Target, a bacterial DUF433 domain-containing protein: MPRYAVAVSRITFDPNQLGGRPCIRGMRIRVKDVLELLAAGESEDSILEDYPYLEREDIRACLAFAAAESDHPILRTAS

Starting antibody Fv, numbered sequentially along each chain: VH: QVQLVQSGAEVKKPGSSVKVSCKASGGSFSNSYYHWVRQAPGQGLEWMGGIFPGSGKTDYNQRFKGRVTITADESTSTAYMELSSLRSEDTAVYYCAREDYDLYSGELNIYWGQGTLVTVSS VL: DIVMTQTPLSLSVTPGQPASISCRSSQSLVRPRGRQNLHWYLQKPGQSPQLLIYFGSNRASGVPDRFSGSGSGTDFTLKISRVEAEDVGVYYCMQSRNRPHTFGQGTKLEIK

Predicted starting complex, target first:
Amino acid sequence: MPRYAVAVSRITFDPNQLGGRPCIRGMRIRVKDVLELLAAGESEDSILEDYPYLEREDIRACLAFAAAESDHPILRTAS
Amino acid sequence: QVQLVQSGAEVKKPGSSVKVSCKASGGSFSNSYYHWVRQAPGQGLEWMGGIFPGSGKTDYNQRFKGRVTITADESTSTAYMELSSLRSEDTAVYYCAREDYDLYSGELNIYWGQGTLVTVSS
Amino acid sequence: DIVMTQTPLSLSVTPGQPASISCRSSQSLVRPRGRQNLHWYLQKPGQSPQLLIYFGSNRASGVPDRFSGSGSGTDFTLKISRVEAEDVGVYYCMQSRNRPHTFGQGTKLEIK
């Protein structure tokens, strides 16, 4: 599965912003930050209410990005 | 440094409209949220709504029942609030406030304009 | 709308003494993972409001460490460990949990 499956132009990568980590529309907001809000039980609606600079499409882009990243083979080192 | 400069005081008649401007300098205009808050003389603060200029997304306090229109012009780095069908109880100082929130660090910064007095009288 | 109730509405404090302001909300202001959507502002005489405390307990940039915020859910407190003359003004709590955002009535702090 290609890593670049299209979460869209909304996900940005700038080596001068947060170390090149995936961010949203050039803002100081990582994809990881949004995903952690969702994992903590925030709904899309509550995130959008708390963070008015986000759009629903941003949240959906984060989910699509994560879905693409999770389709990698996982290699476990033996202990 | 971030600065917000608002348009000057206005005197209006009931039933008319007023449009207050808020010109921003410093930082990125399009990546910040702009709030409008008013304060009637001797009274507390009342949130009116806001806009994120990068997307044009607006939020309104329904108390104003569609009398408020909030817009932004990215080319001039200026946010606007227009209040229509003015009444004497709309006499207040109107503030714009810029919200910069860094979700990664959790740091929140709020910058306020100097306020614009709007007086509604017959 | 979430109603925000401040007590007291007025304080007169001797310089150097502590002050405490309470804010109570009609609904919980917490989101999952415990973030408190409660903020404190100071409006000095003749000035615009300025942010003091955000998300319940975080001091805004440039705010002296004698200011602190605490509380959770519906019950929040702003404390000033040693009041100074420059602290005079009206203190507001504000919730950002729900739209519309709403403020408390304000607490006027004066020096006696």
């Amino acid at each position: 599965m290609p890593r670049y499956a299209v979460a869209v132009s909304r996900i940005t990568f700038d080596p001068n912003q947060l170390g090149g980590r995936p961010c949203i529309r050039g803002m100081r907001i990582r994809v990881k930050d949004v995903l952690e809000l969702l994992a903590a039980g925030e709904s899309e609606d509550s995130i959008l209410e708390d963070y008015p600079y986000l759009e629903r499409e941003d949240i959906r882009a984060c989910l699509a990005f994560a879905a693409a990243e999770s389709d990698h083979p996982i290699l476990r080192t033996a202990s | 440094q971030v600065q917000l400069v608002q348009s000057g005081a206005e005197v209006k008649k009931p039933g008319s409209s007023v449009k207050v401007s808020c010109k921003a300098s410093g930082g990125s205009f399009s990546n910040s949220y702009y709030h409008w808050v008013r304060q009637a003389p001797g009274q507390g603060l009342e949130w009116m709504g806001g806009i994120f200029p990068g997307s044009g997304k607006t939020d309104y306090n329904q108390r104003f029942k569609g009398r408020v229109t909030i817009t932004a012009d990215e080319s001039t780095s200026t946010a606007y609030m227009e209040l229509s069908s003015l009444r004497s109880e709309d006499t207040a100082v109107y503030y714009c406030a810029r919200e910069d929130y860094d979700l990664y660090s959790g740091e929140l910064n709020i910058y306020w304009g100097q306020g614009t007095l709007v007086t509604v009288s017959s | 709308d979430i109603v925000m109730t401040q007590t007291p509405l007025s304080l007169s404090v001797t310089p150097g003494q502590p002050a405490s302001i309470s804010c109570r909300s009609s609904q919980s202001l917490v989101r999952p993972r415990g973030r408190q959507n409660l903020h404190w502002y100071l409006q000095k005489p003749g000035q615009s409001p300025q942010l003091l405390i955000y998300f319940g307990s975080n001091r805004a940039s440039g705010v002296p460490d004698r200011f602190s915020g605490s509380g959770s859910g519906t019950d929040f407190t702003l404390k000033i460990s040693r009041v100074e003359a420059e602290d005079v003004g009206v203190y507001y709590c504000m919730q950002s949990r729900n739209r519309p955002h709403t403020f408390g009535q304000g607490t006027k702090l004066e020096i006696k």

The structures and binding effects described here may be plausible, but all were computed and none was measured.

## Variant 1: heavy-chain Y101->W

For this binder, Y101->W in CDR-H3 was predicted to help binding. The starting antibody could not be placed reliably on the target, so the tyrosine's contacts were unknown. The tryptophan lay against target Y51, P52 and Y53, where its broader ring may have supplied enough nonpolar surface to settle the complex. This variant became the working design.

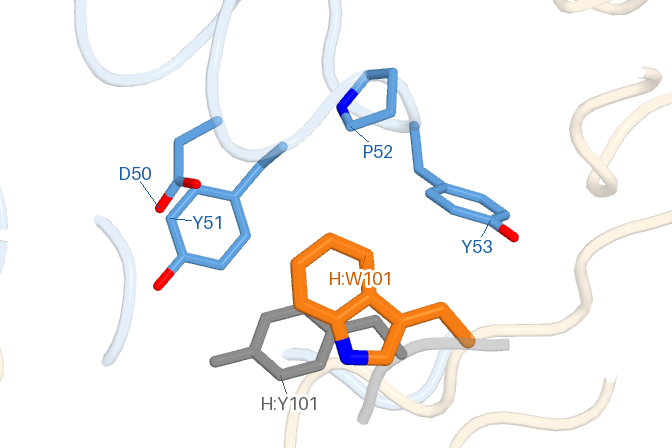
Heavy-chain Y101->W beside target D50, Y51, P52 and Y53, with the old side chain gray, the new one orange and target residues blue. Only one of the repeated predictions is pictured each time, with dashes for its possible hydrogen bonds; only those that persist from model to model count as bonds in the text.

## Variant 2: heavy-chain F52->V

Introducing F52->V in CDR-H2 gave an improvement in computed binding. Phenylalanine had touched only target Y53, whereas valine met both P52 and Y53. Elsewhere, heavy-chain L103 traded target Y53 for D33, light-chain R33 reached target A40, and light-chain R99 hydrogen-bonded to the backbone of target E49. The smaller side chain probably let both chains seat better, and the mutation was kept.

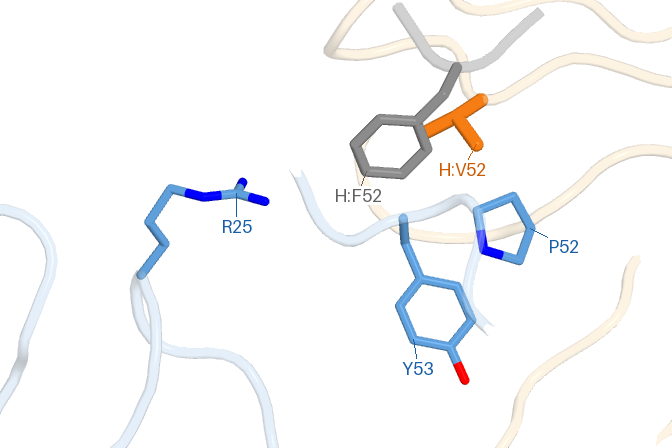
Heavy-chain F52->V with target R25, P52 and Y53.

## Variant 3: light-chain P32->N

When P32->N was made in CDR-L1, predicted binding stayed about where it was. Both residues rested against target E42, while neighboring light-chain R31 moved its salt bridge from target E42 to E49, apparently an even exchange. The working design retained proline.

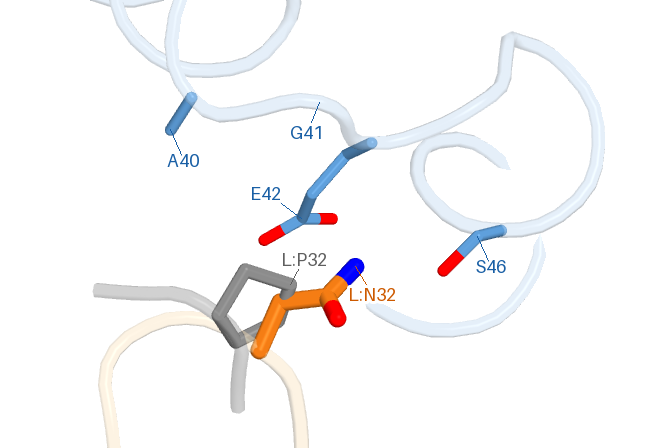
Light-chain P32->N near target A40, G41, E42 and S46.

## Variant 4: heavy-chain D102->Y

Per the model, D102->Y in CDR-H3 probably lowered affinity for the target. Aspartate had both packed against target R28 and formed a salt bridge with it. Tyrosine preserved the packing but offered no negative charge, which likely explained the decline. Heavy-chain K57 also lost its hydrogen bond to the backbone of target L48. The mutation was dropped.

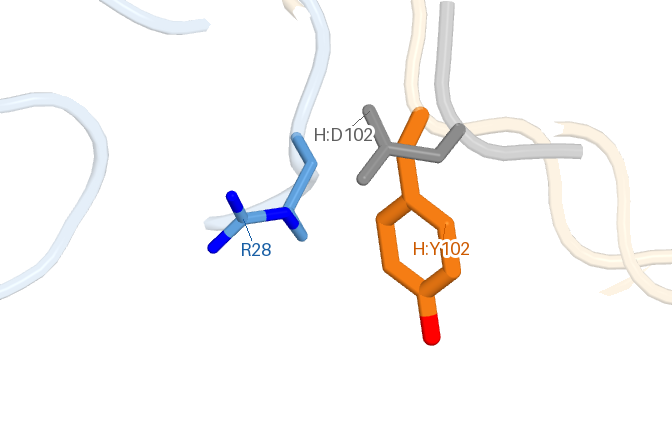
Heavy-chain D102->Y beside target R28.

## Variant 5: heavy-chain L103->M

With L103->M in CDR-H3, the antibody ranked alongside the working design in predicted binding. Leucine had contacted target I29, D33 and Y51, and the longer, flexible methionine added L37. That extra hydrophobic contact brought no evident benefit, so leucine stayed.

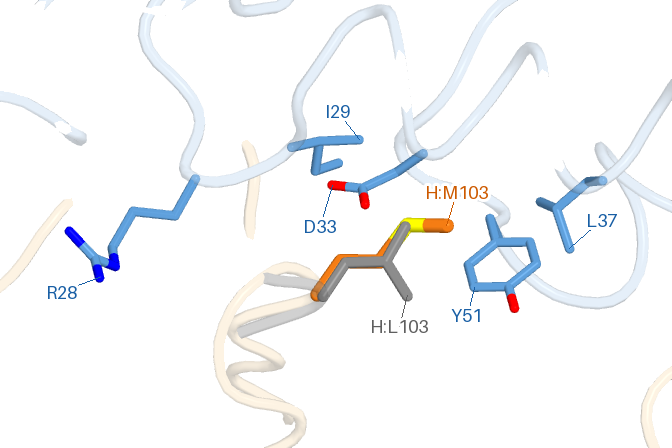
Heavy-chain L103->M among target R28, I29, D33, L37 and Y51.

## Variant 6: heavy-chain V52->Y

V52->Y in CDR-H2 hindered binding in the model. Tyrosine made a hydrogen bond to target R25 and still touched Y53, but gave up valine's contact with P52. Heavy-chain L103 also came away from target D33. Together with the phenylalanine result, this suggested that an aromatic ring was too bulky here, even when it added a polar contact. Valine was retained.

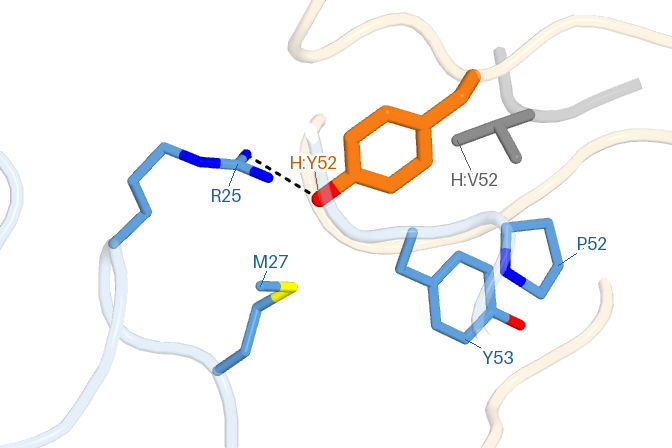
Heavy-chain V52->Y with target R25, M27, P52 and Y53.

## Variant 7: heavy-chain Y104->E

Introducing Y104->E in CDR-H3 produced no real shift in predicted binding. Like tyrosine, glutamate lay against target L18 and R30, and its backbone gained a hydrogen bond to target D33. Among several rearrangements elsewhere, light-chain R31 switched its salt bridge from target E42 to E49, and light-chain R35 took up target E42. The ring seemed dispensable, but the mutation was not adopted.

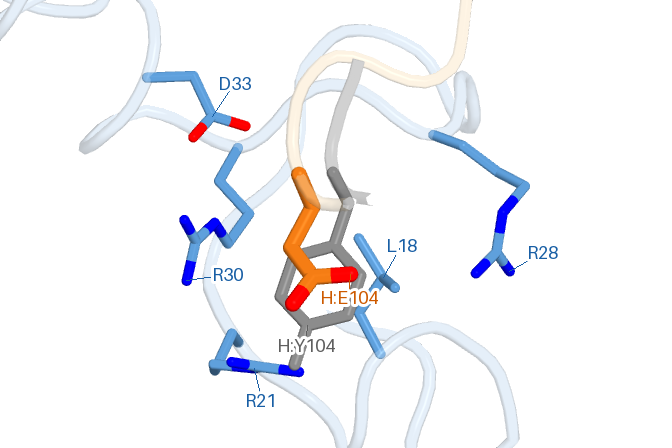
Heavy-chain Y104->E near target L18, R21, R28, R30 and D33.

## Variant 8: light-chain P32->V

With P32->V made in CDR-L1, modelled binding held roughly steady. Valine touched target E42 as proline had, and heavy-chain W101 lost contact with target Y53 at no clear cost. As with asparagine, the loop did not appear to depend on proline's rigidity. The working design was unchanged.

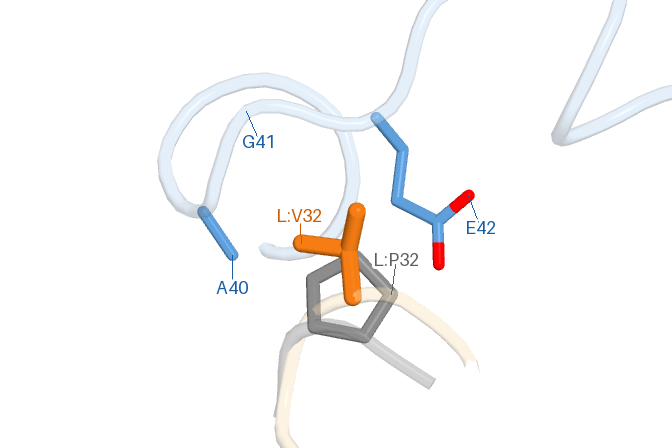
Light-chain P32->V beside target A40, G41 and E42.

## Variant 9: light-chain R35->I

According to the model, R35->I in CDR-L1 probably reduced affinity. Arginine had formed a salt bridge with target D50 and a hydrogen bond to Y51. Isoleucine made no lasting contact, and light-chain P32 parted from target E42. A short nonpolar side chain presumably lacked both the reach and the charge for this acidic surface, and arginine was kept.

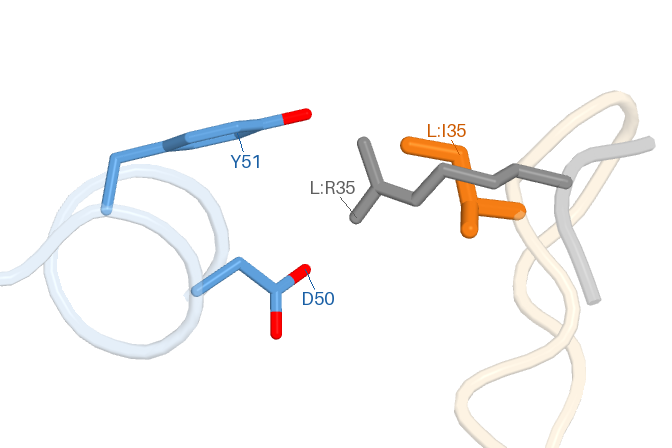
Light-chain R35->I with target D50 and Y51.

## Variant 10: heavy-chain L103->G

With L103->G in CDR-H3, the antibody ranked far above the working design in predicted binding. Leucine's packing against target I29, D33 and Y51 gave way to a hydrogen bond between the glycine backbone and the backbone of target R28. Heavy-chain Y33 and E99 both came into contact with target Y53, the latter also forming a hydrogen bond. Against this, heavy-chain K57 lost its bond to the backbone of target L48, and light-chain R31 lost its polar links to target E42 and S46.

Glycine has no side chain and allows unusual backbone angles, so it may have let the loop approach in a way that neither leucine nor methionine could. The mutation joined the working design.

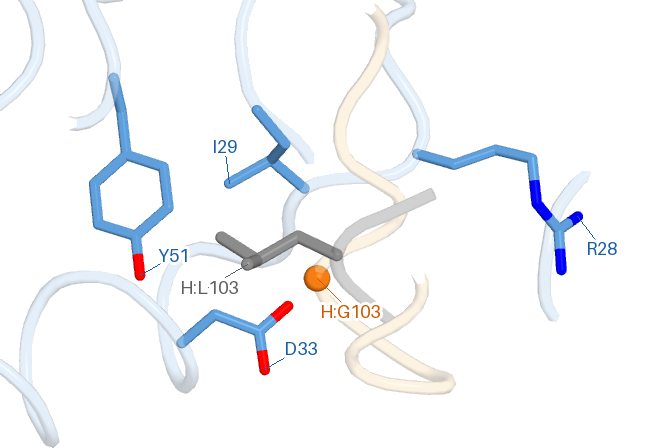
Heavy-chain L103->G among target R28, I29, D33 and Y51.

## Variant 11: light-chain N37->D

For this binder, N37->D in CDR-L1 was predicted to hinder binding. Asparagine had hydrogen-bonded to target D50. Aspartate, though similar in shape, put a negative charge next to that carboxylate, making repulsion the likely cause. Heavy-chain E99 also lost its hold on target Y53, and hydrogen bonds regained by heavy-chain K57 and light-chain R31 evidently did not compensate. The mutation was discarded.

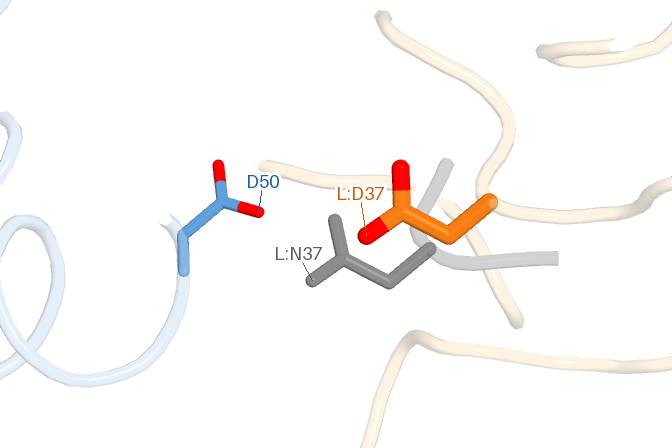
Light-chain N37->D beside target D50.

## Variant 12: light-chain N98->S

Introducing N98->S in CDR-L3 brought no appreciable change in computed binding. Asparagine and serine each only grazed target E49, so exchanging these small polar residues probably put little at stake. Asparagine remained.

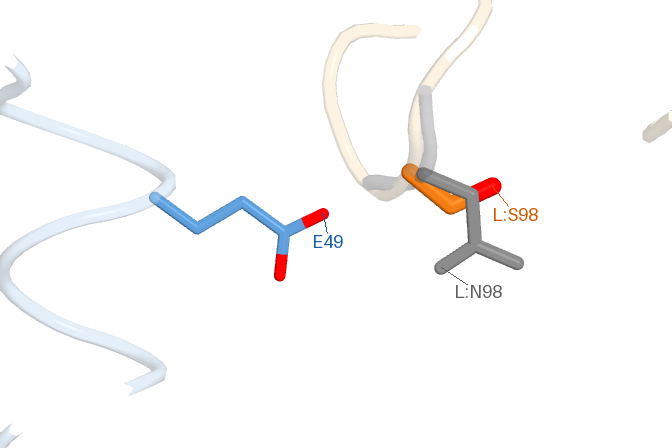
Light-chain N98->S near target E49.

## Variant 13: heavy-chain Y33->R

When Y33->R was made in CDR-H1, predicted binding fell sharply. Tyrosine had packed against target P52 and Y53. With arginine, the antibody no longer had a reliable placement, so no new contacts could be read. A flexible, charged side chain was presumably a poor substitute for a ring lying against two other rings. Tyrosine was kept.

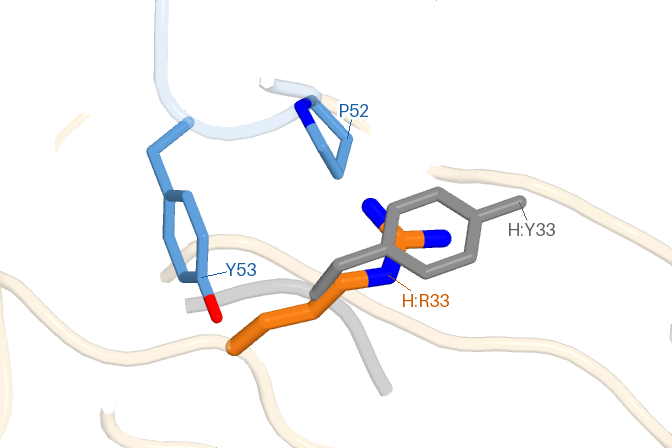
Heavy-chain Y33->R with target P52 and Y53.

## Variant 14: heavy-chain S32->I

Per the model, S32->I in CDR-H1 probably lowered affinity by a large margin. Both residues made only glancing contact with target Y53, so their own contacts did not explain the drop. However, heavy-chain Y33 and E99 both lost their interactions with that target tyrosine. The bulky, branched isoleucine may have displaced the residues around it, and serine stayed.

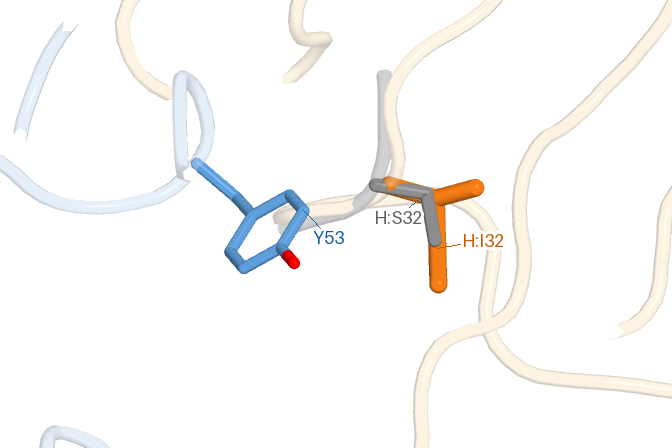
Heavy-chain S32->I beside target Y53.

## Variant 15: heavy-chain K57->Y

With K57->Y in CDR-H2, the antibody was expected to bind less well than the working design. Lysine had only brushed target P52, while tyrosine packed against it, and light-chain P32 lost contact with target E42. These changes did not clearly account for the decline, although removing a positive charge may have mattered. The mutation was not carried forward.

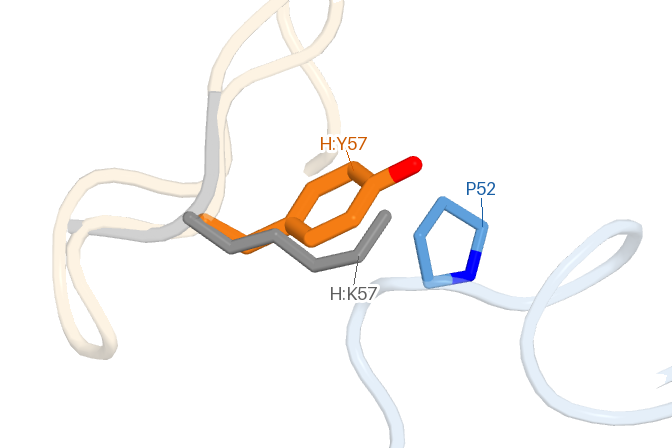
Heavy-chain K57->Y near target P52.

## Variant 16: heavy-chain Y104->W

Y104->W in CDR-H3 was essentially binding-neutral in the prediction. Tryptophan covered target L18, R21 and R30 as tyrosine did, but lacked the backbone hydrogen bond to target D33 that tyrosine had by then acquired. Like glutamate earlier, it suggested a tolerant position. The working design kept tyrosine.

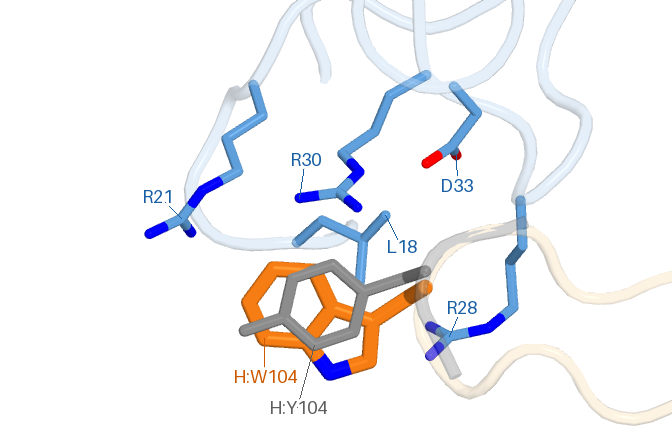
Heavy-chain Y104->W with target L18, R21, R28, R30 and D33.

## Variant 17: heavy-chain L108->I

Introducing L108->I in CDR-H3 left modelled binding about the same. Both isomers scarcely reached target Y53. Heavy-chain W101 picked up contacts with target D33 and L37, without a discernible advantage, and leucine was retained.

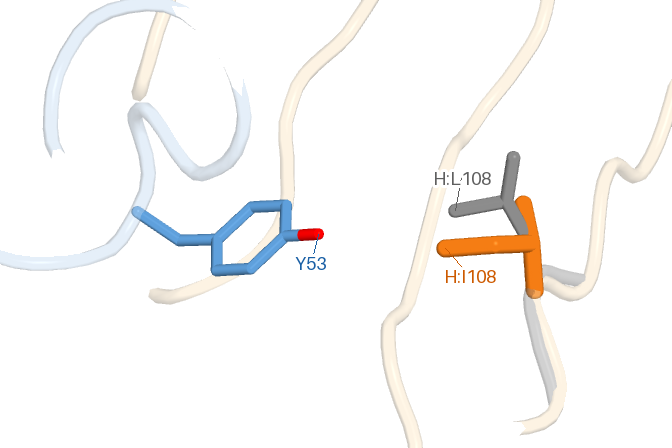
Heavy-chain L108->I beside target Y53.

## Final design

The best design carried heavy-chain Y101->W, F52->V and L103->G, and was predicted to bind far better than the starting antibody, with a confidently modelled interface.

Final sequence: VH: QVQLVQSGAEVKKPGSSVKVSCKASGGSFSNSYYHWVRQAPGQGLEWMGGIVPGSGKTDYNQRFKGRVTITADESTSTAYMELSSLRSEDTAVYYCAREDWDGYSGELNIYWGQGTLVTVSS VL: DIVMTQTPLSLSVTPGQPASISCRSSQSLVRPRGRQNLHWYLQKPGQSPQLLIYFGSNRASGVPDRFSGSGSGTDFTLKISRVEAEDVGVYYCMQSRNRPHTFGQGTKLEIK

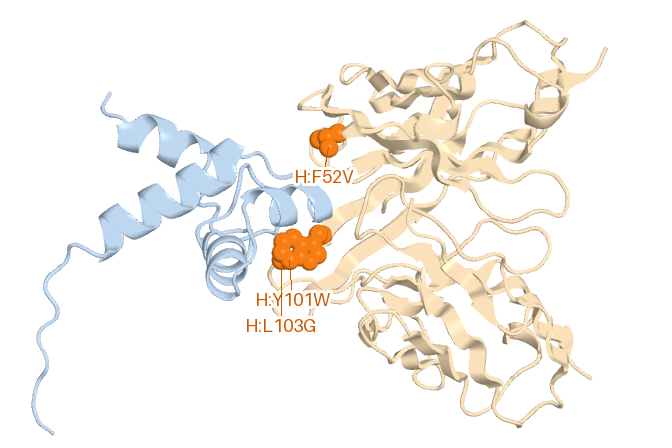
The whole final complex, with the target pale blue, the binder pale orange and the changes at heavy-chain positions 52, 101 and 103 as orange spheres.

## What the target wanted from a binder

Around target Y51, P52 and Y53, the predictions favored close packing, with aromatic rings at heavy-chain W101 and Y33 and a compact hydrophobic residue at heavy-chain V52. Heavy-chain E99 and light-chain F55 also contacted this patch, though neither was varied. At target R28, the preference was for a negative charge at heavy-chain 102, followed by a glycine at 103 that paired backbone to backbone with the target.

Across the acidic surface of target E42, E49 and D50, the predictions favored positive charges and hydrogen-bond donors in CDR-L1, namely light-chain R35 and N37, with the untested R31 adding salt bridges. Heavy-chain 104 and 108 and light-chain 32 and 98 tolerated the substitutions tried.

The predictions argued against aromatic rings at heavy-chain 52, tyrosine at heavy-chain 57, added bulk at heavy-chain 32 and arginine at heavy-chain 33. They also disfavored removing the salt bridges to target R28 and D50, or placing an acidic side chain beside target D50.